# Substitutions in a minibinder against a FecR domain protein

The target is a FecR protein domain-containing protein from Comamonadaceae.

Target sequence: MKITALPLTLALCFATAPLAGLAADASAAPPAAPAEGSATPAKSGTMKQVNGAVSVVDAQGVRRALKPGDAVAVADQVVTGPNGAASLVLRDGTTLMLGPDSQLEIKGFTYDAARQEGNVFLSMLRGTMRMITGLIGKAHPEAVKINTPTSLIGVLGTDFIVQAQGTP

Starting binder sequence: DKAFYLAMVISNGDRPPSERLYRRLMRFLRDYREESDDDEDQEEFERRAARFLRRLNFEVWKKDGGITARLKKDGETTVRLSMRRNQ

This is the structural model for those sequences.
Amino acid sequence: MKITALPLTLALCFATAPLAGLAADASAAPPAAPAEGSATPAKSGTMKQVNGAVSVVDAQGVRRALKPGDAVAVADQVVTGPNGAASLVLRDGTTLMLGPDSQLEIKGFTYDAARQEGNVFLSMLRGTMRMITGLIGKAHPEAVKINTPTSLIGVLGTDFIVQAQGTP
Amino acid sequence: DKAFYLAMVISNGDRPPSERLYRRLMRFLRDYREESDDDEDQEEFERRAARFLRRLNFEVWKKDGGITARLKKDGETTVRLSMRRNQ
């Protein structure tokens, strides 16, 4: 009855190394680092017509004159002088036509052509703008918002004029 | 399609406009447009717009082919809903 001495000493060492230690799933996966080449601001649209004094002020406050073919981006402010007029077309085909003494900021623009989805967020700081809605507004009118200093404007339609709720 | 467009203006004095109010008003306009005939019906639009804004606790009156309203609670929030003929 001496053969039954328990040789459990070697089995215990293996039992303490369970394979369950890999249950920490998906808990600390870092997000993929963004590509460094994406630092360039995305183009929102292109100037089509430029008459008189028309300029842009970018997000850094840098002012430059605009001419036909020039790009505009989010955070740009397009400014027309007393004899100025301008038109621009956004990437979804939205057409914006500014009269004299006008100041428009592109506050946001996103566009997915495959889904015809996106957002158009404009701020009409002063003056007059005619807008012809593009593919975003045609598919999702609520995705087009126009601010003025004191108001928020929504439109269900294709061609309209926005005047900044301006001088009393 | 439709012979008209619908417009909405929210004014809030010096305060930022309410996003929630914007979404509610846009939903109303979209629902009206979906339910309406292709022809302009100014009177029906005004009746439905006024009823809707009163449920939101606005004081409502007609003005120039649209409905103007002021929120009773604060007296500062104003809304205008209008129907305009396409040109």

All structures and binding outcomes described here are computed predictions, not measurements.

## L29V

With L29V, the modelled interface deteriorates sharply, and the starting sequence remains the working design. Leu29, in the binder's first helix, rests against target Leu156, and valine still reaches that residue, so the contacts do not explain the drop. A shorter, β-branched side chain may fit less snugly and suit the helix less well.

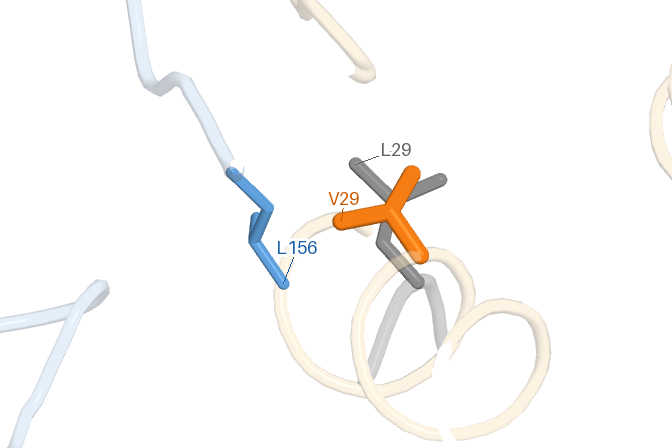
L29V beside target Leu156, with the old side chain in gray, the new one in orange and the target in blue. These views use one predicted model apiece and draw its polar contacts as dashes; the text goes by what most predictions agree on, which may be fewer bonds.

## I10L

I10L ranks better and is carried forward. This position in the binder's first strand makes a backbone hydrogen bond with target Leu152 both before and after. Since the pairing is unchanged, the gain may come from a subtler fit of leucine's differently branched side chain.

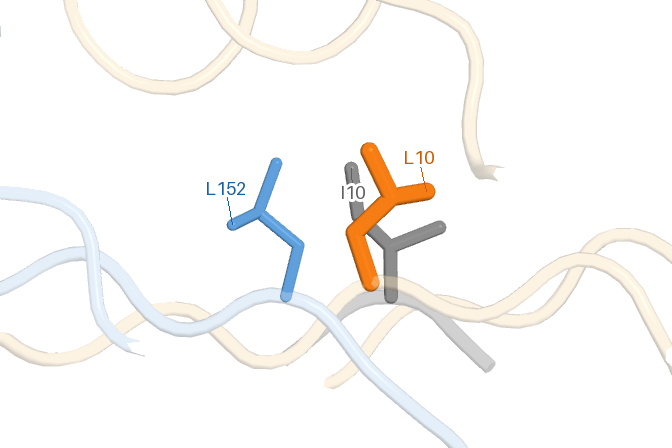
I10L beside target Leu152.

## E19R + Y22V

Predicted affinity falls steeply with E19R + Y22V, and the pair is dropped. In the binder's first helix, Glu19 forms a salt bridge with target Lys145, while Tyr22 hydrogen-bonds to the backbone of target Val144 and lies against Lys145, Leu152 and Gly154. Arg19 finds no lasting partner, Val22 keeps only Leu152, and the binder shifts. Reversing a charge near lysine and removing an aromatic ring could both be costly, but their effects cannot be separated.

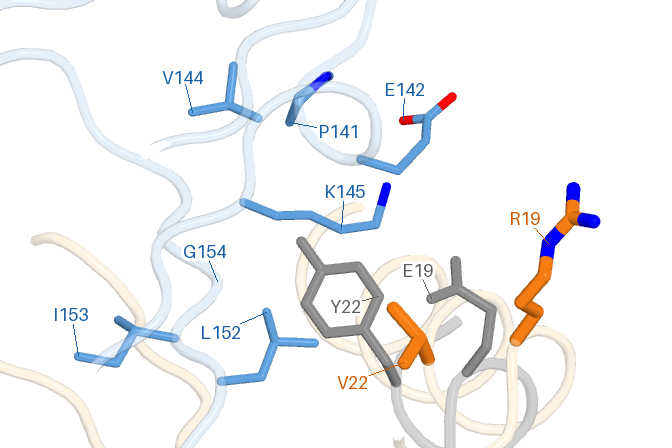
E19R + Y22V with target residues including Val144, Lys145, Leu152 and Gly154.

## M26A

M26A ranks far worse than the working design and is discarded. From the first helix, binder Met26 spans target Pro141, Glu142, Gly154 and Leu156, whereas alanine reaches only Glu142. New contacts of binder Tyr5 with target Val155 and binder Met8 with target Gly154 do not compensate. The long, flexible methionine probably fills a space that a methyl group leaves open.

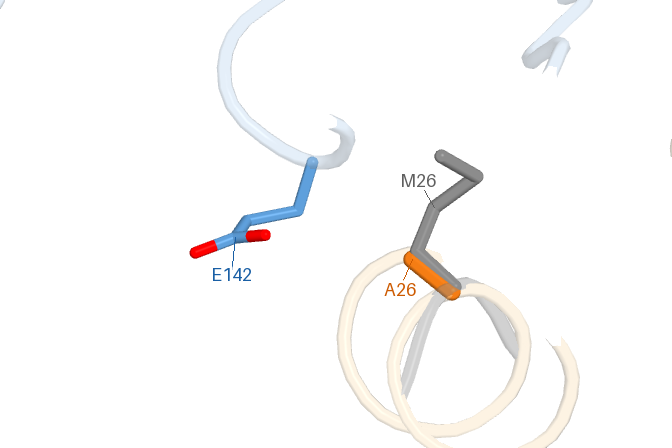
M26A near target Glu142, with the old binder overlaid on the new pose.

## M8F + K73G

M8F + K73G leaves predicted affinity about level, so neither substitution is kept. In the binder's first strand, Phe8 retains the backbone hydrogen bond with target Gly154 and also leans on that residue. Binder loop position 73 has no persistent target contact in either form. The strand gains contacts with target Val155 and Leu156 while the helix loses some with Gly154 and Leu156, changes that may cancel.

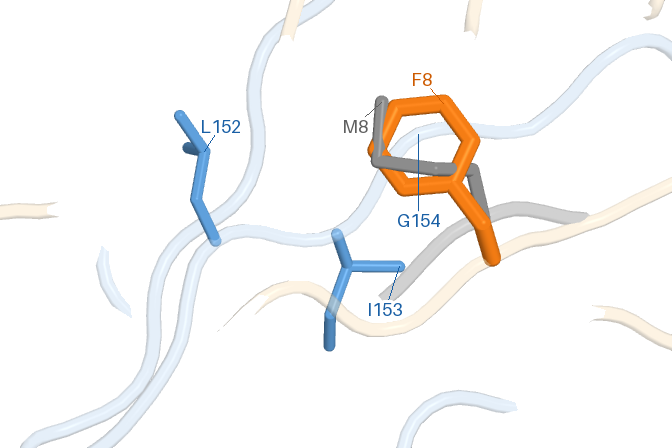
M8F beside target Leu152, Ile153 and Gly154.

## S11T + R23G

The modelled interface deteriorates with S11T + R23G, and the working design stands. Binder strand position 11 touches target Ser151 as either serine or threonine, and helix position 23 has no stable target partner before or after. The contacts offer no explanation. Glycine might weaken the helix, although a cost from threonine cannot be excluded.

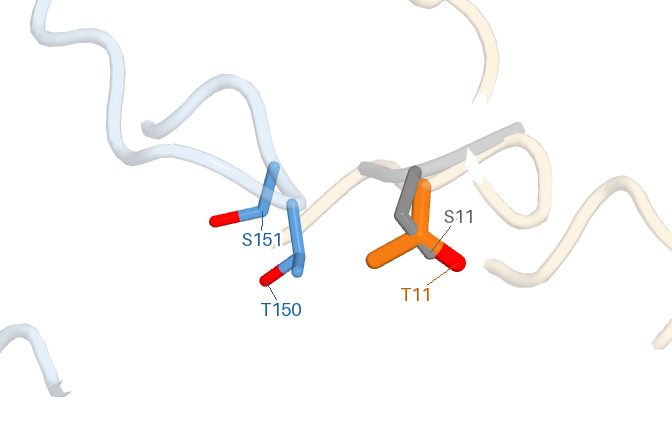
S11T beside target Thr150 and Ser151.

## M26Y

M26Y ranks worse, so methionine stays. The binder's new tyrosine keeps the contacts with target Pro141, Glu142, Gly154 and Leu156 and adds hydrogen bonds to the backbones of Pro141 and Val155. Binder Tyr5 and Met8 also gain contacts, but the salt bridge from binder Arg30 to target Glu142 disappears. Together with M26A, this suggests a site that needs filling yet accommodates a flexible chain better than a rigid ring.

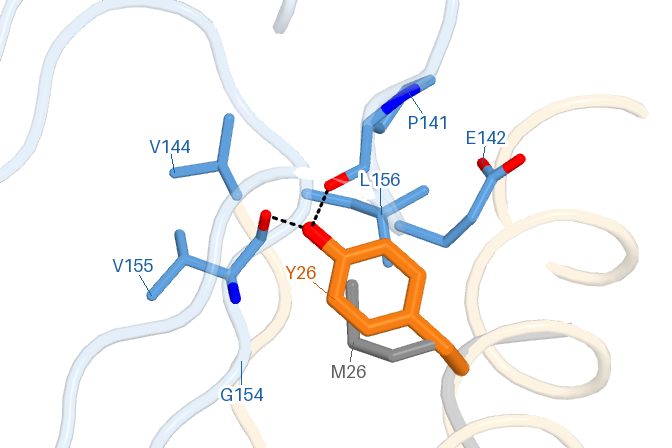
M26Y among target Pro141, Glu142, Val155 and Leu156, with the old binder overlaid on the new pose.

## R33Y

Predicted affinity rises with R33Y, which joins I10L in the working design. Arg33 in the binder's first helix lies against target Leu156, and tyrosine keeps that contact while extending to Gly157. An aromatic ring plausibly covers this uncharged patch better than arginine does, particularly where glycine leaves the backbone accessible.

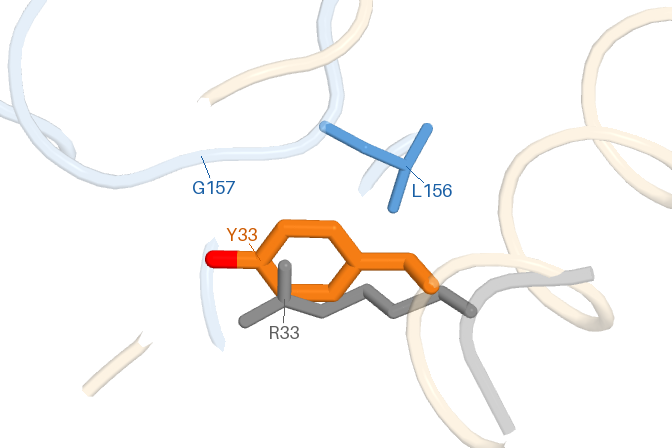
R33Y beside target Leu156 and Gly157.

## M8A + D14G

With M8A + D14G, the modelled interface improves, and both substitutions are carried forward. Binder Ala8 makes the same backbone hydrogen bond with target Gly154 as methionine, and binder loop position 14 has no lasting target contact either way. The contacts leave the gain unexplained. A smaller side chain may let the strand settle, or glycine may relax the loop, but neither can be credited alone.

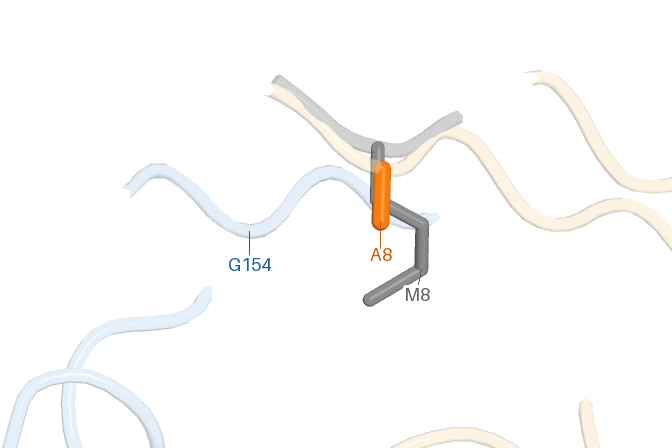
M8A beside target Gly154.

## A8M + T68Y

The A8M + T68Y mutant ranks worse and is set aside. Binder position 8 keeps its backbone bond with target Gly154, and position 68, in the third strand, engages the target in neither form. Elsewhere, binder Val9 loses target Ile153, and binder Tyr22 loses a hydrogen bond to the backbone of target Glu142. This fits a preference for alanine over methionine at position 8, though T68Y could also be responsible.

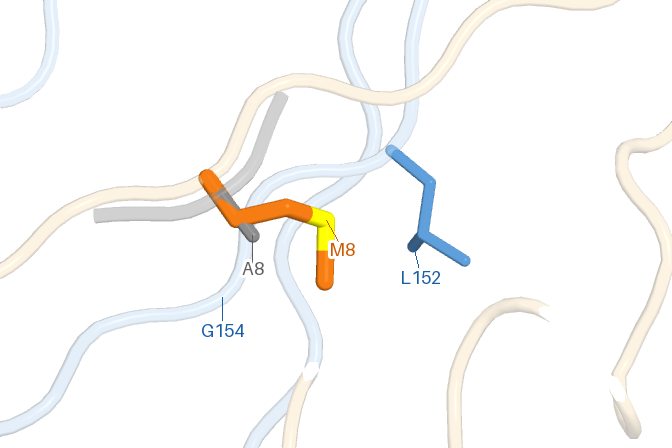
A8M near target Leu152 and Gly154, with the old binder overlaid on the new pose.

## Y32F

Y32F causes a large fall in predicted affinity and is not kept. Neither ring at this position in the binder's first helix holds a target contact, yet the pose moves. Binder Ser11 and Tyr22 lose their hydrogen bonds to the backbones of target Thr150 and Glu142, and binder Met26 leaves target Pro141, although the first strand picks up other contacts. The tyrosine hydroxyl may support the binder's own structure and so position the interface indirectly.

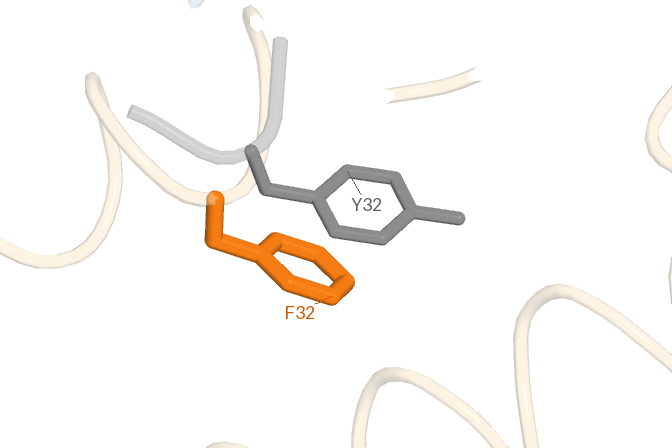
Y32F, with no target residue close enough to be drawn.

## A7G

A7G ranks worse, and alanine is retained. Either residue in the binder's first strand only grazes target Gly154 and Val155. In the mutant, binder Ser11 and Tyr22 lose their hydrogen bonds to target Thr150 and Glu142, and binder Met26 loses target Leu156, while Ser11 gains a contact with target Ser151. Glycine's flexibility may loosen the strand and disturb its neighbours.

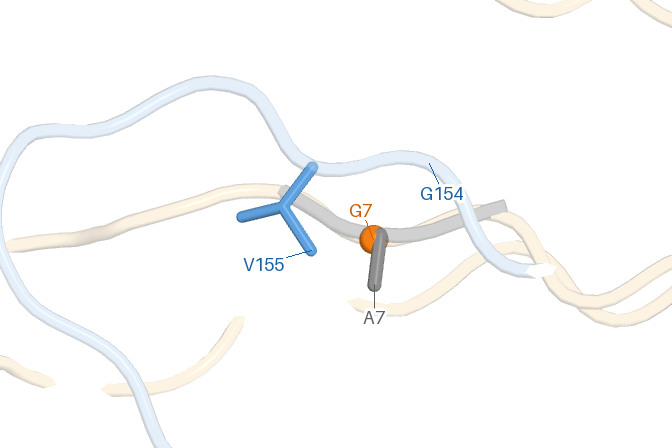
A7G beside target Gly154 and Val155.

## R15K

R15K ranks about the same, leaving the working design unchanged. Neither arginine nor lysine in this binder loop makes a sustained target contact. The substitution also preserves the positive charge, which fits the neutral result.

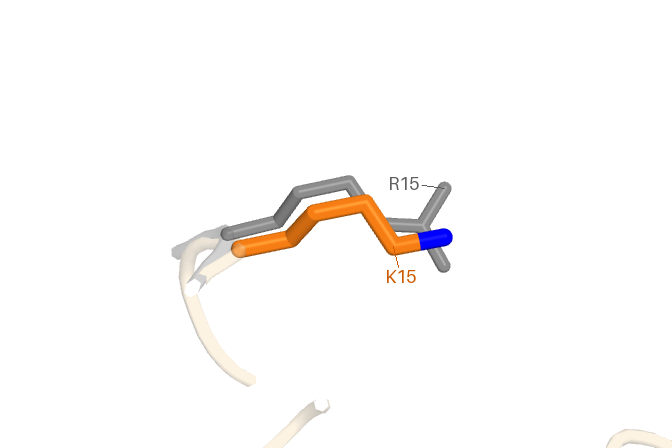
R15K, with no target residue near enough to be shown.

## Y5F + L6Y

The modelled interface deteriorates greatly with Y5F + L6Y, and both are rejected. In the working design, binder Tyr5 lies against target Val155 and Phe160, and binder Leu6 pairs with the backbone of target Leu156. In the mutant, Phe5 takes over that pairing and Tyr6 meets target Ile3 and Val155. The backbone bonds to target Gly154 and Leu152 likewise pass from binder Ala8 and Leu10 to Ala7 and Val9.

The strand has slipped by one residue. Because side chains alternate between the faces of a strand, this changes which ones meet each target surface, a likely cause of the loss. Either substitution, or both, could drive the slip.

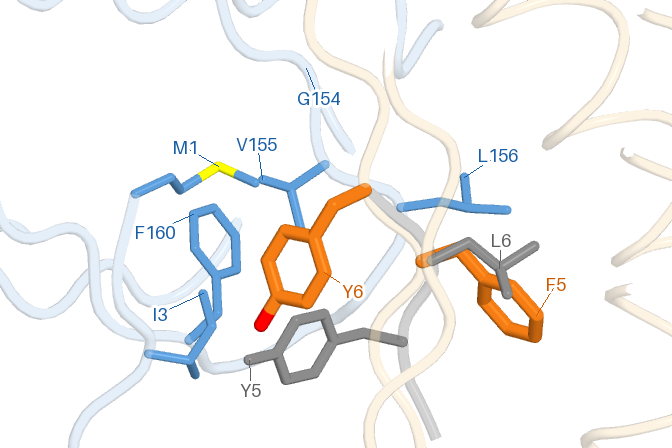
Y5F + L6Y with target residues including Ile3, Val155, Leu156 and Phe160, with the old binder overlaid on the new pose.

## R84H

Predicted affinity holds roughly steady with R84H, which is not adopted. Arg84 in the binder's fourth strand has no regular target partner, and histidine only brushes target Ile3. Binder Ser11 trades its hydrogen bond to target Thr150 for contact with Ser151, suggesting that this bond alone is not decisive.

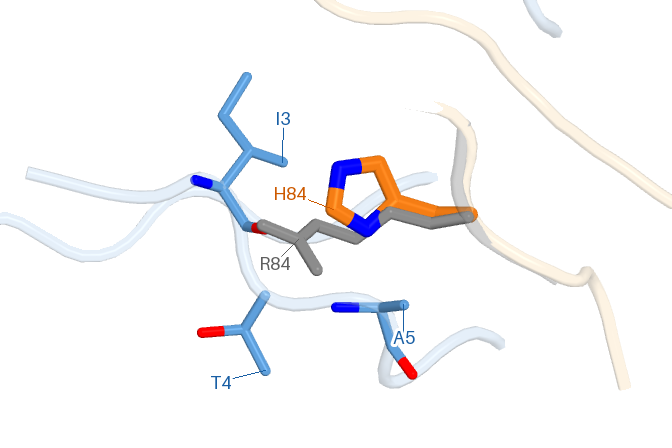
R84H near target Ile3, Thr4 and Ala5, with the old binder overlaid on the new pose.

## Final design: M8A + I10L + D14G + R33Y

The best design carries these four substitutions, ranks far better than the start and has a confidently predicted interface.

Final sequence: DKAFYLAAVLSNGGRPPSERLYRRLMRFLRDYYEESDDDEDQEEFERRAARFLRRLNFEVWKKDGGITARLKKDGETTVRLSMRRNQ

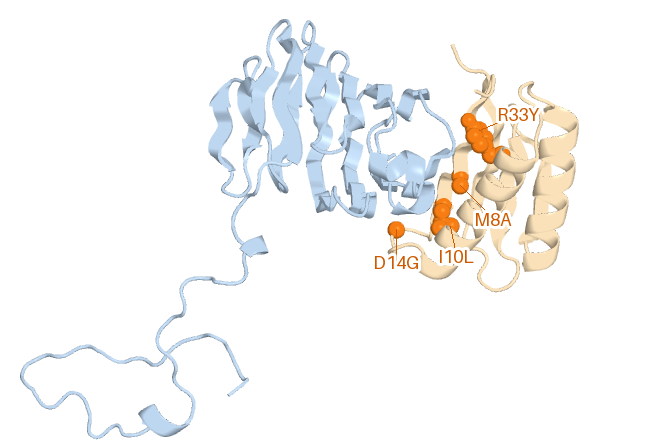
The final complex, with the target in pale blue, the binder in pale orange and side chains that differ from the start as orange spheres.

## What the target wants from a binder

The predictions favor a strand whose positions 6, 8 and 10 pair with the backbones of target Leu156, Gly154 and Leu152. Leucine is preferred over isoleucine at binder position 10, and Ala8 is favored in combination with loop Gly14. Alongside, binder Tyr5 covers target Val155 and Phe160, and binder Val9 meets target Ile153.

On the binder's helix, the favored side chains are an aromatic hydrogen-bond donor at 22, flexible methionine at 26, and leucine at 29 and tyrosine at 33 against target Leu156. Complementary charges accompany them, with binder Glu19 facing target Lys145 and binder Arg30 facing target Glu142.

The predictions argue against shrinking binder Met26 or Leu29, placing tyrosine at 26 or glycine at 7, and removing the hydroxyl of Tyr32, even though that residue has no steady hold on the target. They also disfavor the pairs E19R + Y22V, S11T + R23G and A8M + T68Y, and changes such as Y5F + L6Y that move the strand out of register.